# Swapping side chains on a minibinder for phosphoheptose isomerase

Our target was phosphoheptose isomerase from an unclassified Candidatus Omnitrophota organism.

Target sequence: MKGKVISYFKESVRVKNEFFTRNIEEIIQAVEVLRRCLVEEKRCVFVFGNGGSAADSQHFAAELVGRFRKHRRPLPVYALTTNTSTLTAVGNDYSFEEIFRRQLEAFLKPGDVVIAISTSGLSPNVISGVELARKMGACVISLTGKDGGKLKEISDICLVVSSPHTSIIQEVHIMCLHVFSYLIEESLSS

Starting binder: SSRRLSRLEIIAIILELVLEDMRRTFGSDSDFDDDEDREFLEELIEEVRENFEEKLRKEEERERQ

Computed backbone of the complex, before any changes:
């Protein structure tokens, strides 16, 4: 029992180190894209994913609409994972593949940014949303895992957590979103 | 108002956050009985510090040019 818990922590730390070392340039680019979008251009960020990535999506939105560590004005980050009426209506009347795409079609404008989260990089409803976002002139940042999957090919910035373990990938994803929240907040000087 | 963070500031903040997270993980279970596990984590933390410190040095050199 104790040995398995320690091994999990060791692997989690190793994967985090690898991710932030390997992807530092992409993280810098992503933060600047998000800062320009939210702060200078006053455009919106839409964030979405399934399961634990849906939880991560609304967690991130709450940090930017609310706050992460500092009091500052709210920033327009919208999670597409929270309106269960919309999700079930679109899933039932169209398909589960369209649950994010259809919301993007309704709300996304040129100059907005999407954050697409998929631990495999292969989630069909995430890919469908990203494909539409590209056609609509939005910048696409993806948080992925494993080998990055399809999202690596179609995103403007693709952050890949090189691990086969979904739980570890998701730990790195939420830490990355905290990094985004912190750095965006730091760019808002009082 | 807002400002664009410099690359040095971003790298330094990321390093600080990564180290903070690793210390939280290590410290909250710091009573590990196995010295090998403790040494492994300490070595990994030092590796992270060295990697980021090298990135900071390279970025400082780039900005001088």
């Amino acid at each position: 029992m104790k040995g398995k818990v320690i091994s999990y922590f060791k692997e989690s730390v190793r994967v985090k180190n690898e991710f932030f070392t390997r992807n530092i340039e992409e993280i810098i680019q992503a933060v600047e894209v998000l800062r320009r979008c939210l702060v200078e251009e006053k455009r919106c960020v839409f964030v979405f994913g399934n399961g634990g990535s849906a939880a991560d999506s609304q967690h991130f939105a709450a940090e930017l609409v609310g706050r992460f560590r500092k009091h500052r004005r709210p920033l327009p980050v919208y999670a597409l994972t929270t309106n269960t009426s919309t999700l079930t209506a679109v899933g039932n009347d169209y398909s589960f593949e369209e649950i994010f795409r259809r919301q993007l079609e309704a709300f996304l404008k040129p100059g907005d940014v999407v954050i697409a989260i998929s631990t495999s990089g292969l989630s069909p409803n995430v890919i469908s949303g990203v494909e539409l976002a590209r056609k609509m002139g939005a910048c696409v940042i993806s948080l992925t895992g494993k080998d990055g999957g399809k999202l690596k090919e179609i995103s403007d910035i693709c952050l890949v957590v090189s691990s086969p373990h979904t739980s570890i990938i998701q730990e790195v994803h939420i830490m990355c979103l905290h990094v985004f929240s912190y750095l965006i907040e730091e760019s808002l000087s009082s | 108002s807002s400002r664009r963070l410099s690359r040095l500031e971003i790298i330094a903040i990321i390093l600080e956050l990564v180290l903070e997270d690793m210390r939280r993980t290590f410290g909250s279970d710091s009573d590990f009985d196995d010295d090998e596990d403790r040494e492994f984590l300490e070595e990994l933390i030092e590796e992270v510090r060295e990697n980021f410190e090298e990135k900071l040095r390279k970025e400082e050199e780039r900005e001088r040019q």

Every structure and binding effect here, however plausible, was computed rather than measured.

## 1. Position 44

We begin on the binder's second helix, where glutamine in place of Leu44 was predicted to be strongly beneficial. Leucine had rested against target Val13. Glutamine kept that contact and added side-chain and backbone hydrogen bonding to target Asn17, so an amide probably suited this partly polar spot better. This variant became the incumbent, the design to beat.

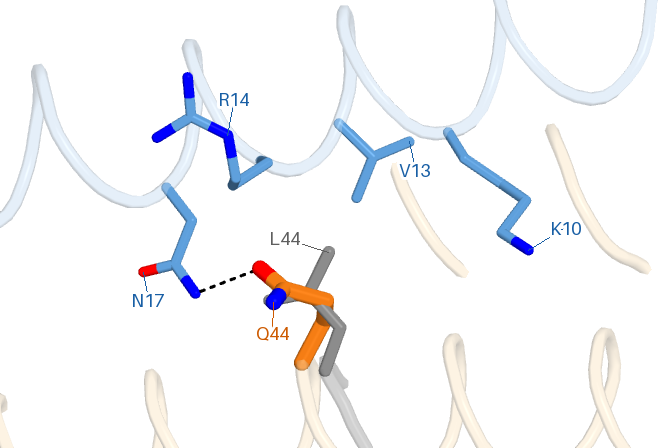
Glutamine (orange) in place of Leu44 (gray), with target Lys10, Val13, Arg14 and Asn17 in blue. Each close-up shows one of several predicted models, with close polar atoms joined by dashes; the discussion ignores those that don't recur across predictions.

## 2. Positions 4, 26 and 55

Histidine in place of Arg4, with alanine in place of both Phe26 and Lys55, ranked worse. Arginine's salt bridge to target Glu32 vanished, as did lysine's packing against target Thr21 and Ile24 and its hydrogen bond to the Thr21 backbone. Phenylalanine had only grazed the target, making the other swaps likelier suspects.

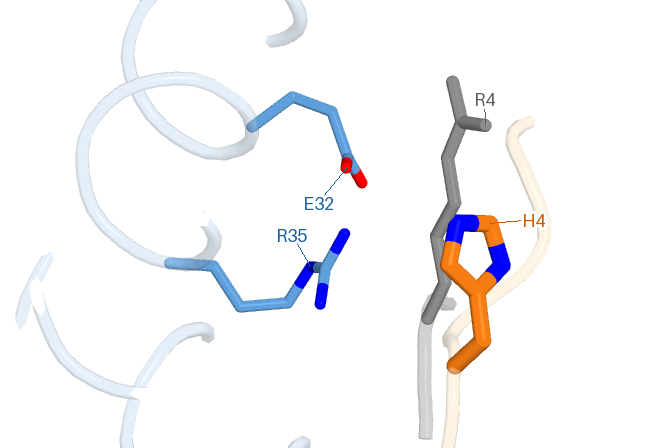
Histidine in place of Arg4, beside target Glu32 and Arg35.

## 3. Positions 5 and 26

With valine in place of Leu5 and histidine in place of Phe26, predicted affinity decreased sharply. Valine met target Ser187 where leucine had met Glu186, and histidine settled against target Phe9. Binder Gln44 lost its backbone hydrogen bond, but such modest shifts hardly explained the drop.

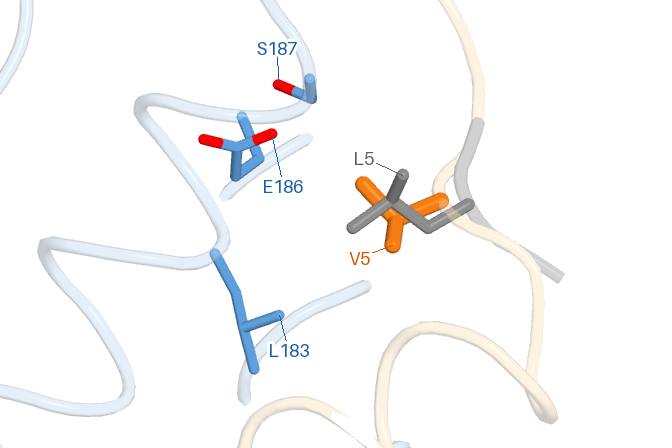
Valine in place of Leu5, near target Leu183, Glu186 and Ser187.

## 4. Positions 37 and 44

Tyrosine in place of both Asp37 and Gln44 came out far behind in the prediction. Tyr44 still hydrogen-bonded to target Asn17 and also reached Arg14, while Tyr37 gained target Phe9. However, aspartate's salt bridge to target Lys10 passed to binder Glu36, and binder Asp33, Asn51 and Phe52 lost contacts. Perhaps the bulky rings unseated the second helix.

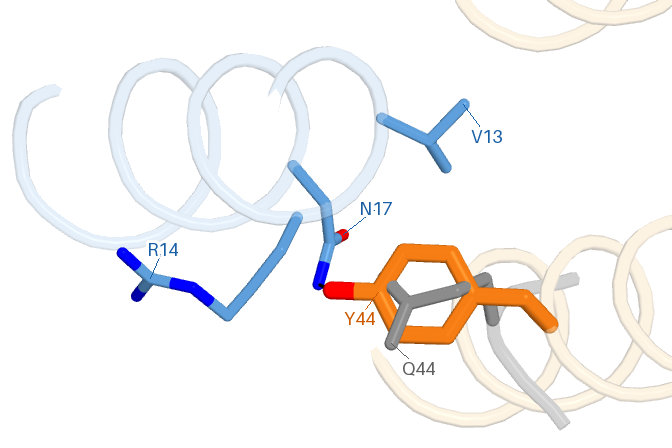
Tyrosine in place of Gln44, with target Val13, Arg14 and Asn17.

## 5. Positions 10, 13 and 26

Next came methionine in place of Ile10, tryptophan in place of Ile13 and tyrosine in place of Phe26, which together ranked worse. Methionine added target Val31 and Leu183, tryptophan added target Glu186, and tyrosine found no lasting partner. Notice the neighbours, though: binder Arg7 left target Ile28, and binder Ile11 left target Ile24. The extra reach may have come at their expense.

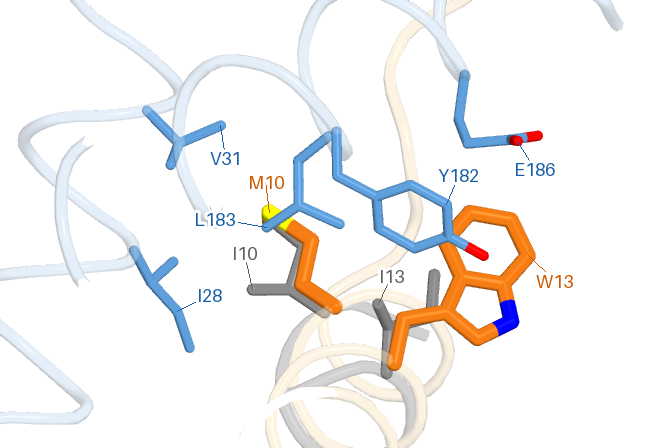
Tryptophan in place of Ile13 and methionine in place of Ile10, among target Ile28, Val31, Tyr182, Leu183 and Glu186.

## 6. Positions 22 and 52

Serine in place of Met22 and methionine in place of Phe52 were jointly predicted to be very harmful. Met22 had covered target Val13, and Phe52 had lain against target Phe20 and Ile24. Their replacements merely brushed the surface, suggesting that lost hydrophobic packing was the cost.

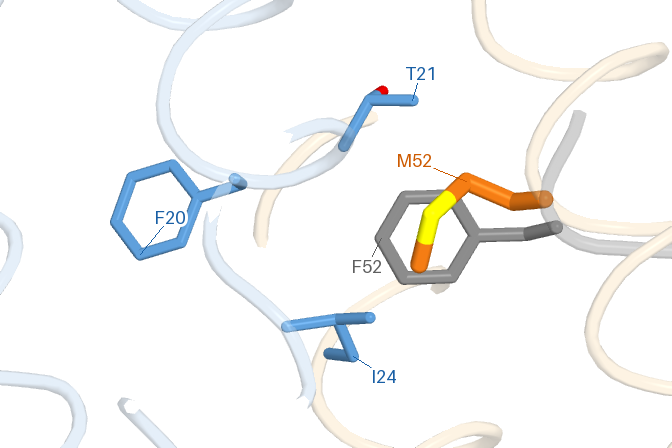
Methionine in place of Phe52, near target Phe20, Thr21 and Ile24.

## 7. Positions 2, 21 and 47

A variant with threonine in place of Ser2, phenylalanine in place of Asp21 and glycine in place of Glu47 ranked far worse. It could not be placed reliably on the target, leaving only the old contacts to reason from. Phenylalanine could not reproduce aspartate's salt bridge to target Lys16, and glycine may have loosened the second helix.

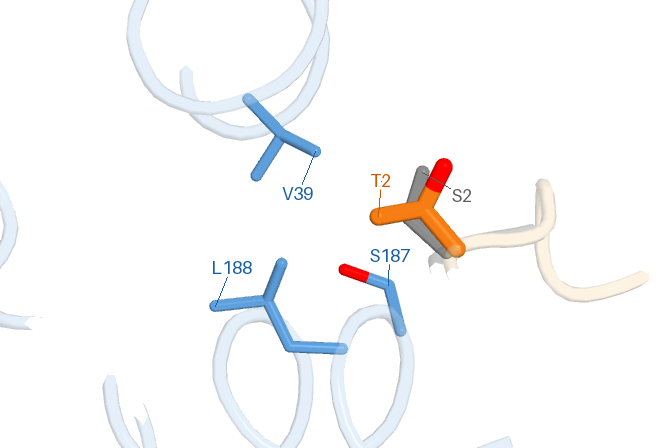
Threonine in place of Ser2, with target Val39, Ser187 and Leu188.

## 8. Positions 18, 22 and 48

What about tryptophan in place of Val18, phenylalanine in place of Met22 and leucine in place of Val48? Predicted affinity decreased steeply, and no dependable bound structure emerged. The original residues had fitted against target Phe20, Met175, Val13 and Asn17. Enlarging them all at once may have overcrowded the interface.

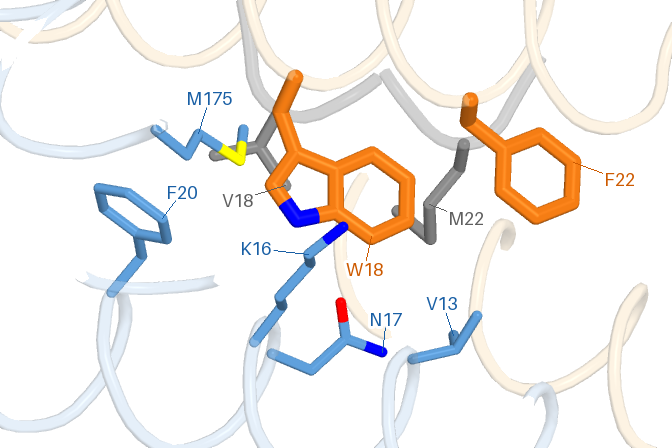
Tryptophan in place of Val18 and phenylalanine in place of Met22, around target Val13, Phe20 and Met175.

## 9. Position 14

Alanine in place of Ile14 was predicted to be severely deleterious. From the first helix, isoleucine had reached into a hydrophobic cluster of target Phe20, Ile24, Val179 and Leu183, which alanine's methyl group only skimmed. Because this swap came alone, it was good evidence that the site needed filling.

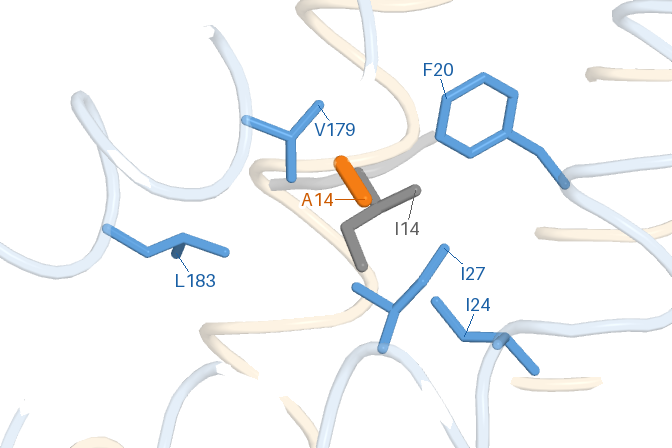
Alanine in place of Ile14, facing target Phe20, Ile24, Val179 and Leu183.

## 10. Position 44

Asparagine in place of Gln44 came out behind in the prediction. It kept the contact with target Val13 and the side-chain hydrogen bond to Asn17, but the backbone bond went, along with binder Glu20's salt bridge to target Arg69. An amide one carbon shorter may have required the binder to shift.

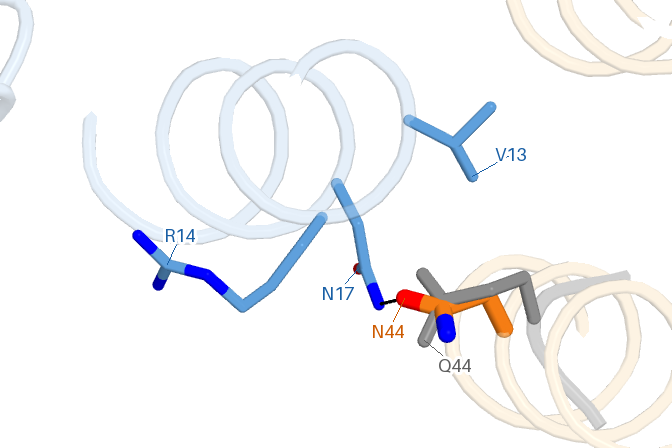
Asparagine in place of Gln44, beside target Val13, Arg14 and Asn17.

## 11. Positions 4, 14 and 18

Asparagine in place of Arg4, plus tryptophan in place of both Ile14 and Val18, ranked far worse. How this variant would sit remained uncertain. Asparagine had no charge to pair with target Glu32, and large rings a helical turn apart probably competed for room around target Phe20.

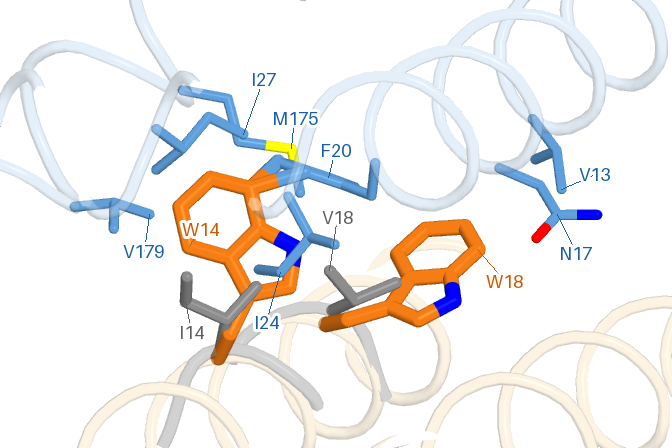
Tryptophan in place of both Ile14 and Val18, among target Phe20, Ile24, Met175 and Val179.

## 12. Positions 2, 40 and 47

The combination of methionine in place of Ser2, leucine in place of Phe40 and arginine in place of Glu47 was predicted to be highly deleterious. Serine had touched target Leu188, phenylalanine had leaned on target Lys10, and glutamate had hardly reached target Asn17. With no trustworthy model of the new complex, the cause stayed open.

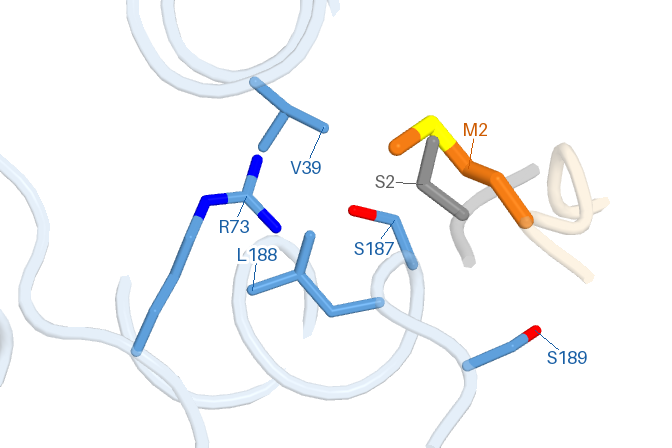
Methionine in place of Ser2, near target Val39, Arg73 and Leu188.

## 13. Positions 18 and 51

With leucine in place of Val18 and serine in place of Asn51, predicted affinity increased. Leucine stayed on target Phe20 but left Met175, and serine largely withdrew from target Thr21. Elsewhere, binder Leu5 gained target Ser187, while binder Gln44 lost its backbone hydrogen bond, apparently a dispensable one. The contacts did not explain the gain. Both swaps entered the new incumbent.

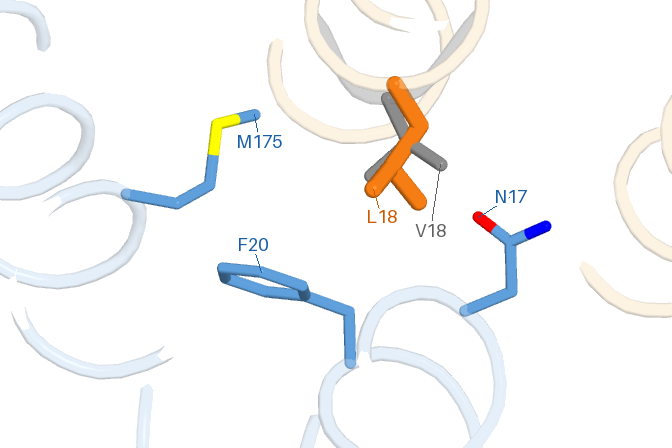
Leucine in place of Val18, with target Asn17, Phe20 and Met175.

## 14. Position 18

Lysine in place of Leu18 came out far behind that incumbent in the prediction. Leucine had sat against the ring of target Phe20, whereas the lysine variant found no convincing placement. Burying a positive charge there, near target Lys16, was the likely penalty.

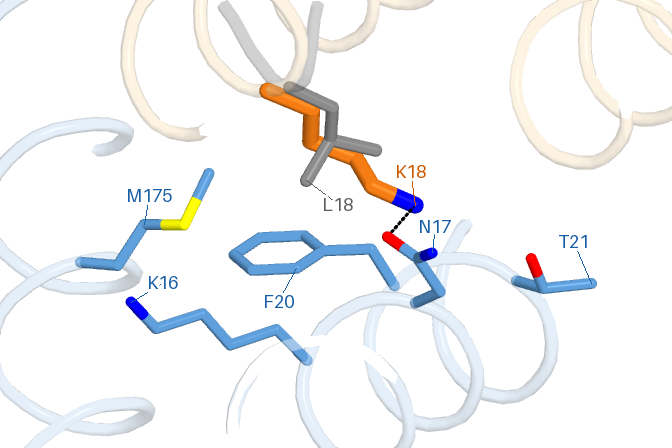
Lysine in place of Leu18, near target Lys16, Phe20 and Met175.

## 15. Positions 19, 21 and 22

Isoleucine in place of Leu19, asparagine in place of Asp21 and isoleucine in place of Met22 were together predicted to be helpful. Position 19 stayed clear of the target. Asn21 exchanged the salt bridge to target Lys16 for a hydrogen bond and remained against Met175. Ile22 kept target Val13 and added Phe9, while binder Thr25 gained target Phe9 and binder Phe26 gained target Ile6. Fuller coverage of that hydrophobic stretch may have helped, though no swap could be credited alone. All three were carried forward.

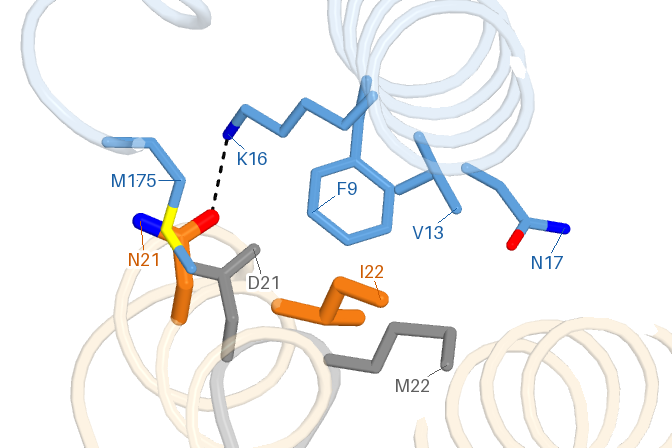
Asparagine in place of Asp21 and isoleucine in place of Met22, with target Phe9, Val13, Lys16 and Met175.

## 16. Positions 7, 16 and 26

Asparagine in place of Arg7, methionine in place of Glu16 and alanine in place of Phe26 ranked far worse than the updated incumbent. Asparagine touched target Ile28 and methionine found target Tyr182. That apparently could not repay the loss of arginine's salt bridge to target Glu25 and of phenylalanine's packing, which by now covered target Ile6 and Phe9.

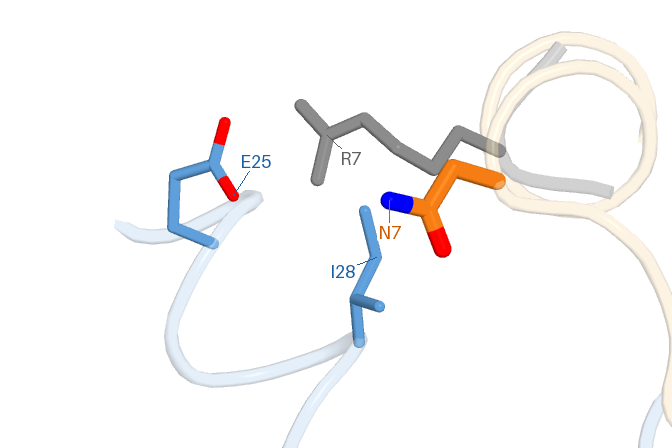
Asparagine in place of Arg7, beside target Glu25 and Ile28.

## 17. Positions 4 and 51

With histidine in place of Arg4 and methionine in place of Ser51, predicted affinity decreased greatly. Histidine replaced a like-charge encounter with target Arg35 with a hydrogen bond, but gave up the salt bridge to Glu32. Methionine rested on target Thr21, losing the hydrogen bond that serine had by then formed with target Asn17. Either polar loss could have mattered.

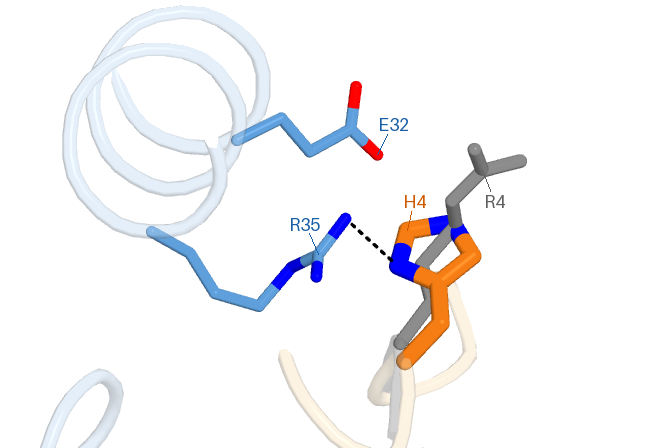
Histidine in place of Arg4, facing target Glu32 and Arg35.

## What the predictions favored

The best design was variant 15, which ranked far better than the start and carried Leu18, Ile19, Asn21, Ile22, Gln44 and Ser51.

Final binder: SSRRLSRLEIIAIILELLIENIRRTFGSDSDFDDDEDREFLEEQIEEVRESFEEKLRKEEERERQ

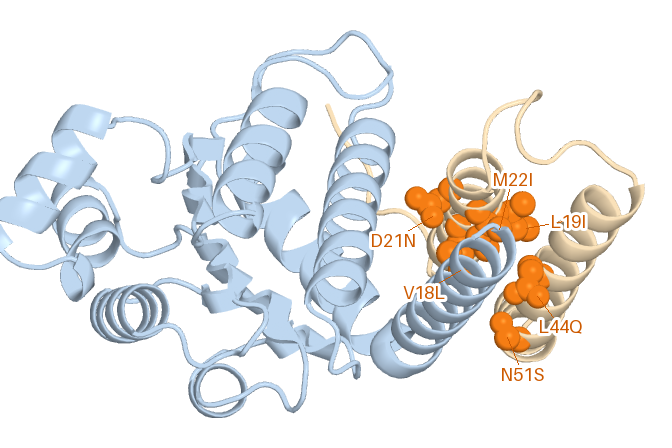
The final complex, with the target pale blue, the binder pale orange and side chains that differ from the start as orange spheres.

So what should you take away? The predictions favored medium-sized hydrophobic side chains along the binder's first helix. Ile10, Ile11, Ile13, Ile14 and Leu17 covered target Phe20, Ile24, Ile28, Val179, Tyr182 and Leu183. Binder Leu18, Ile22 and Phe26 extended that stripe over target Met175, Val13, Phe9 and Ile6.

Around this core, they favored matched polar partners: binder Arg4, Arg7 and Glu20 opposite target Glu32, Glu25 and Arg69, and binder Asn21 and Ser51 hydrogen-bonding to target Lys16 and Asn17. Glutamine was the preferred residue at binder position 44 and the only gain traced to one swap, although it was no longer among the steady contacts in the final model.

They disfavored shrinking binder position 14, charging position 18 and shortening the amide at position 44. More tentatively, since those swaps came in groups, they argued against giving up the arginine salt bridges or forcing larger aromatic rings into the interface.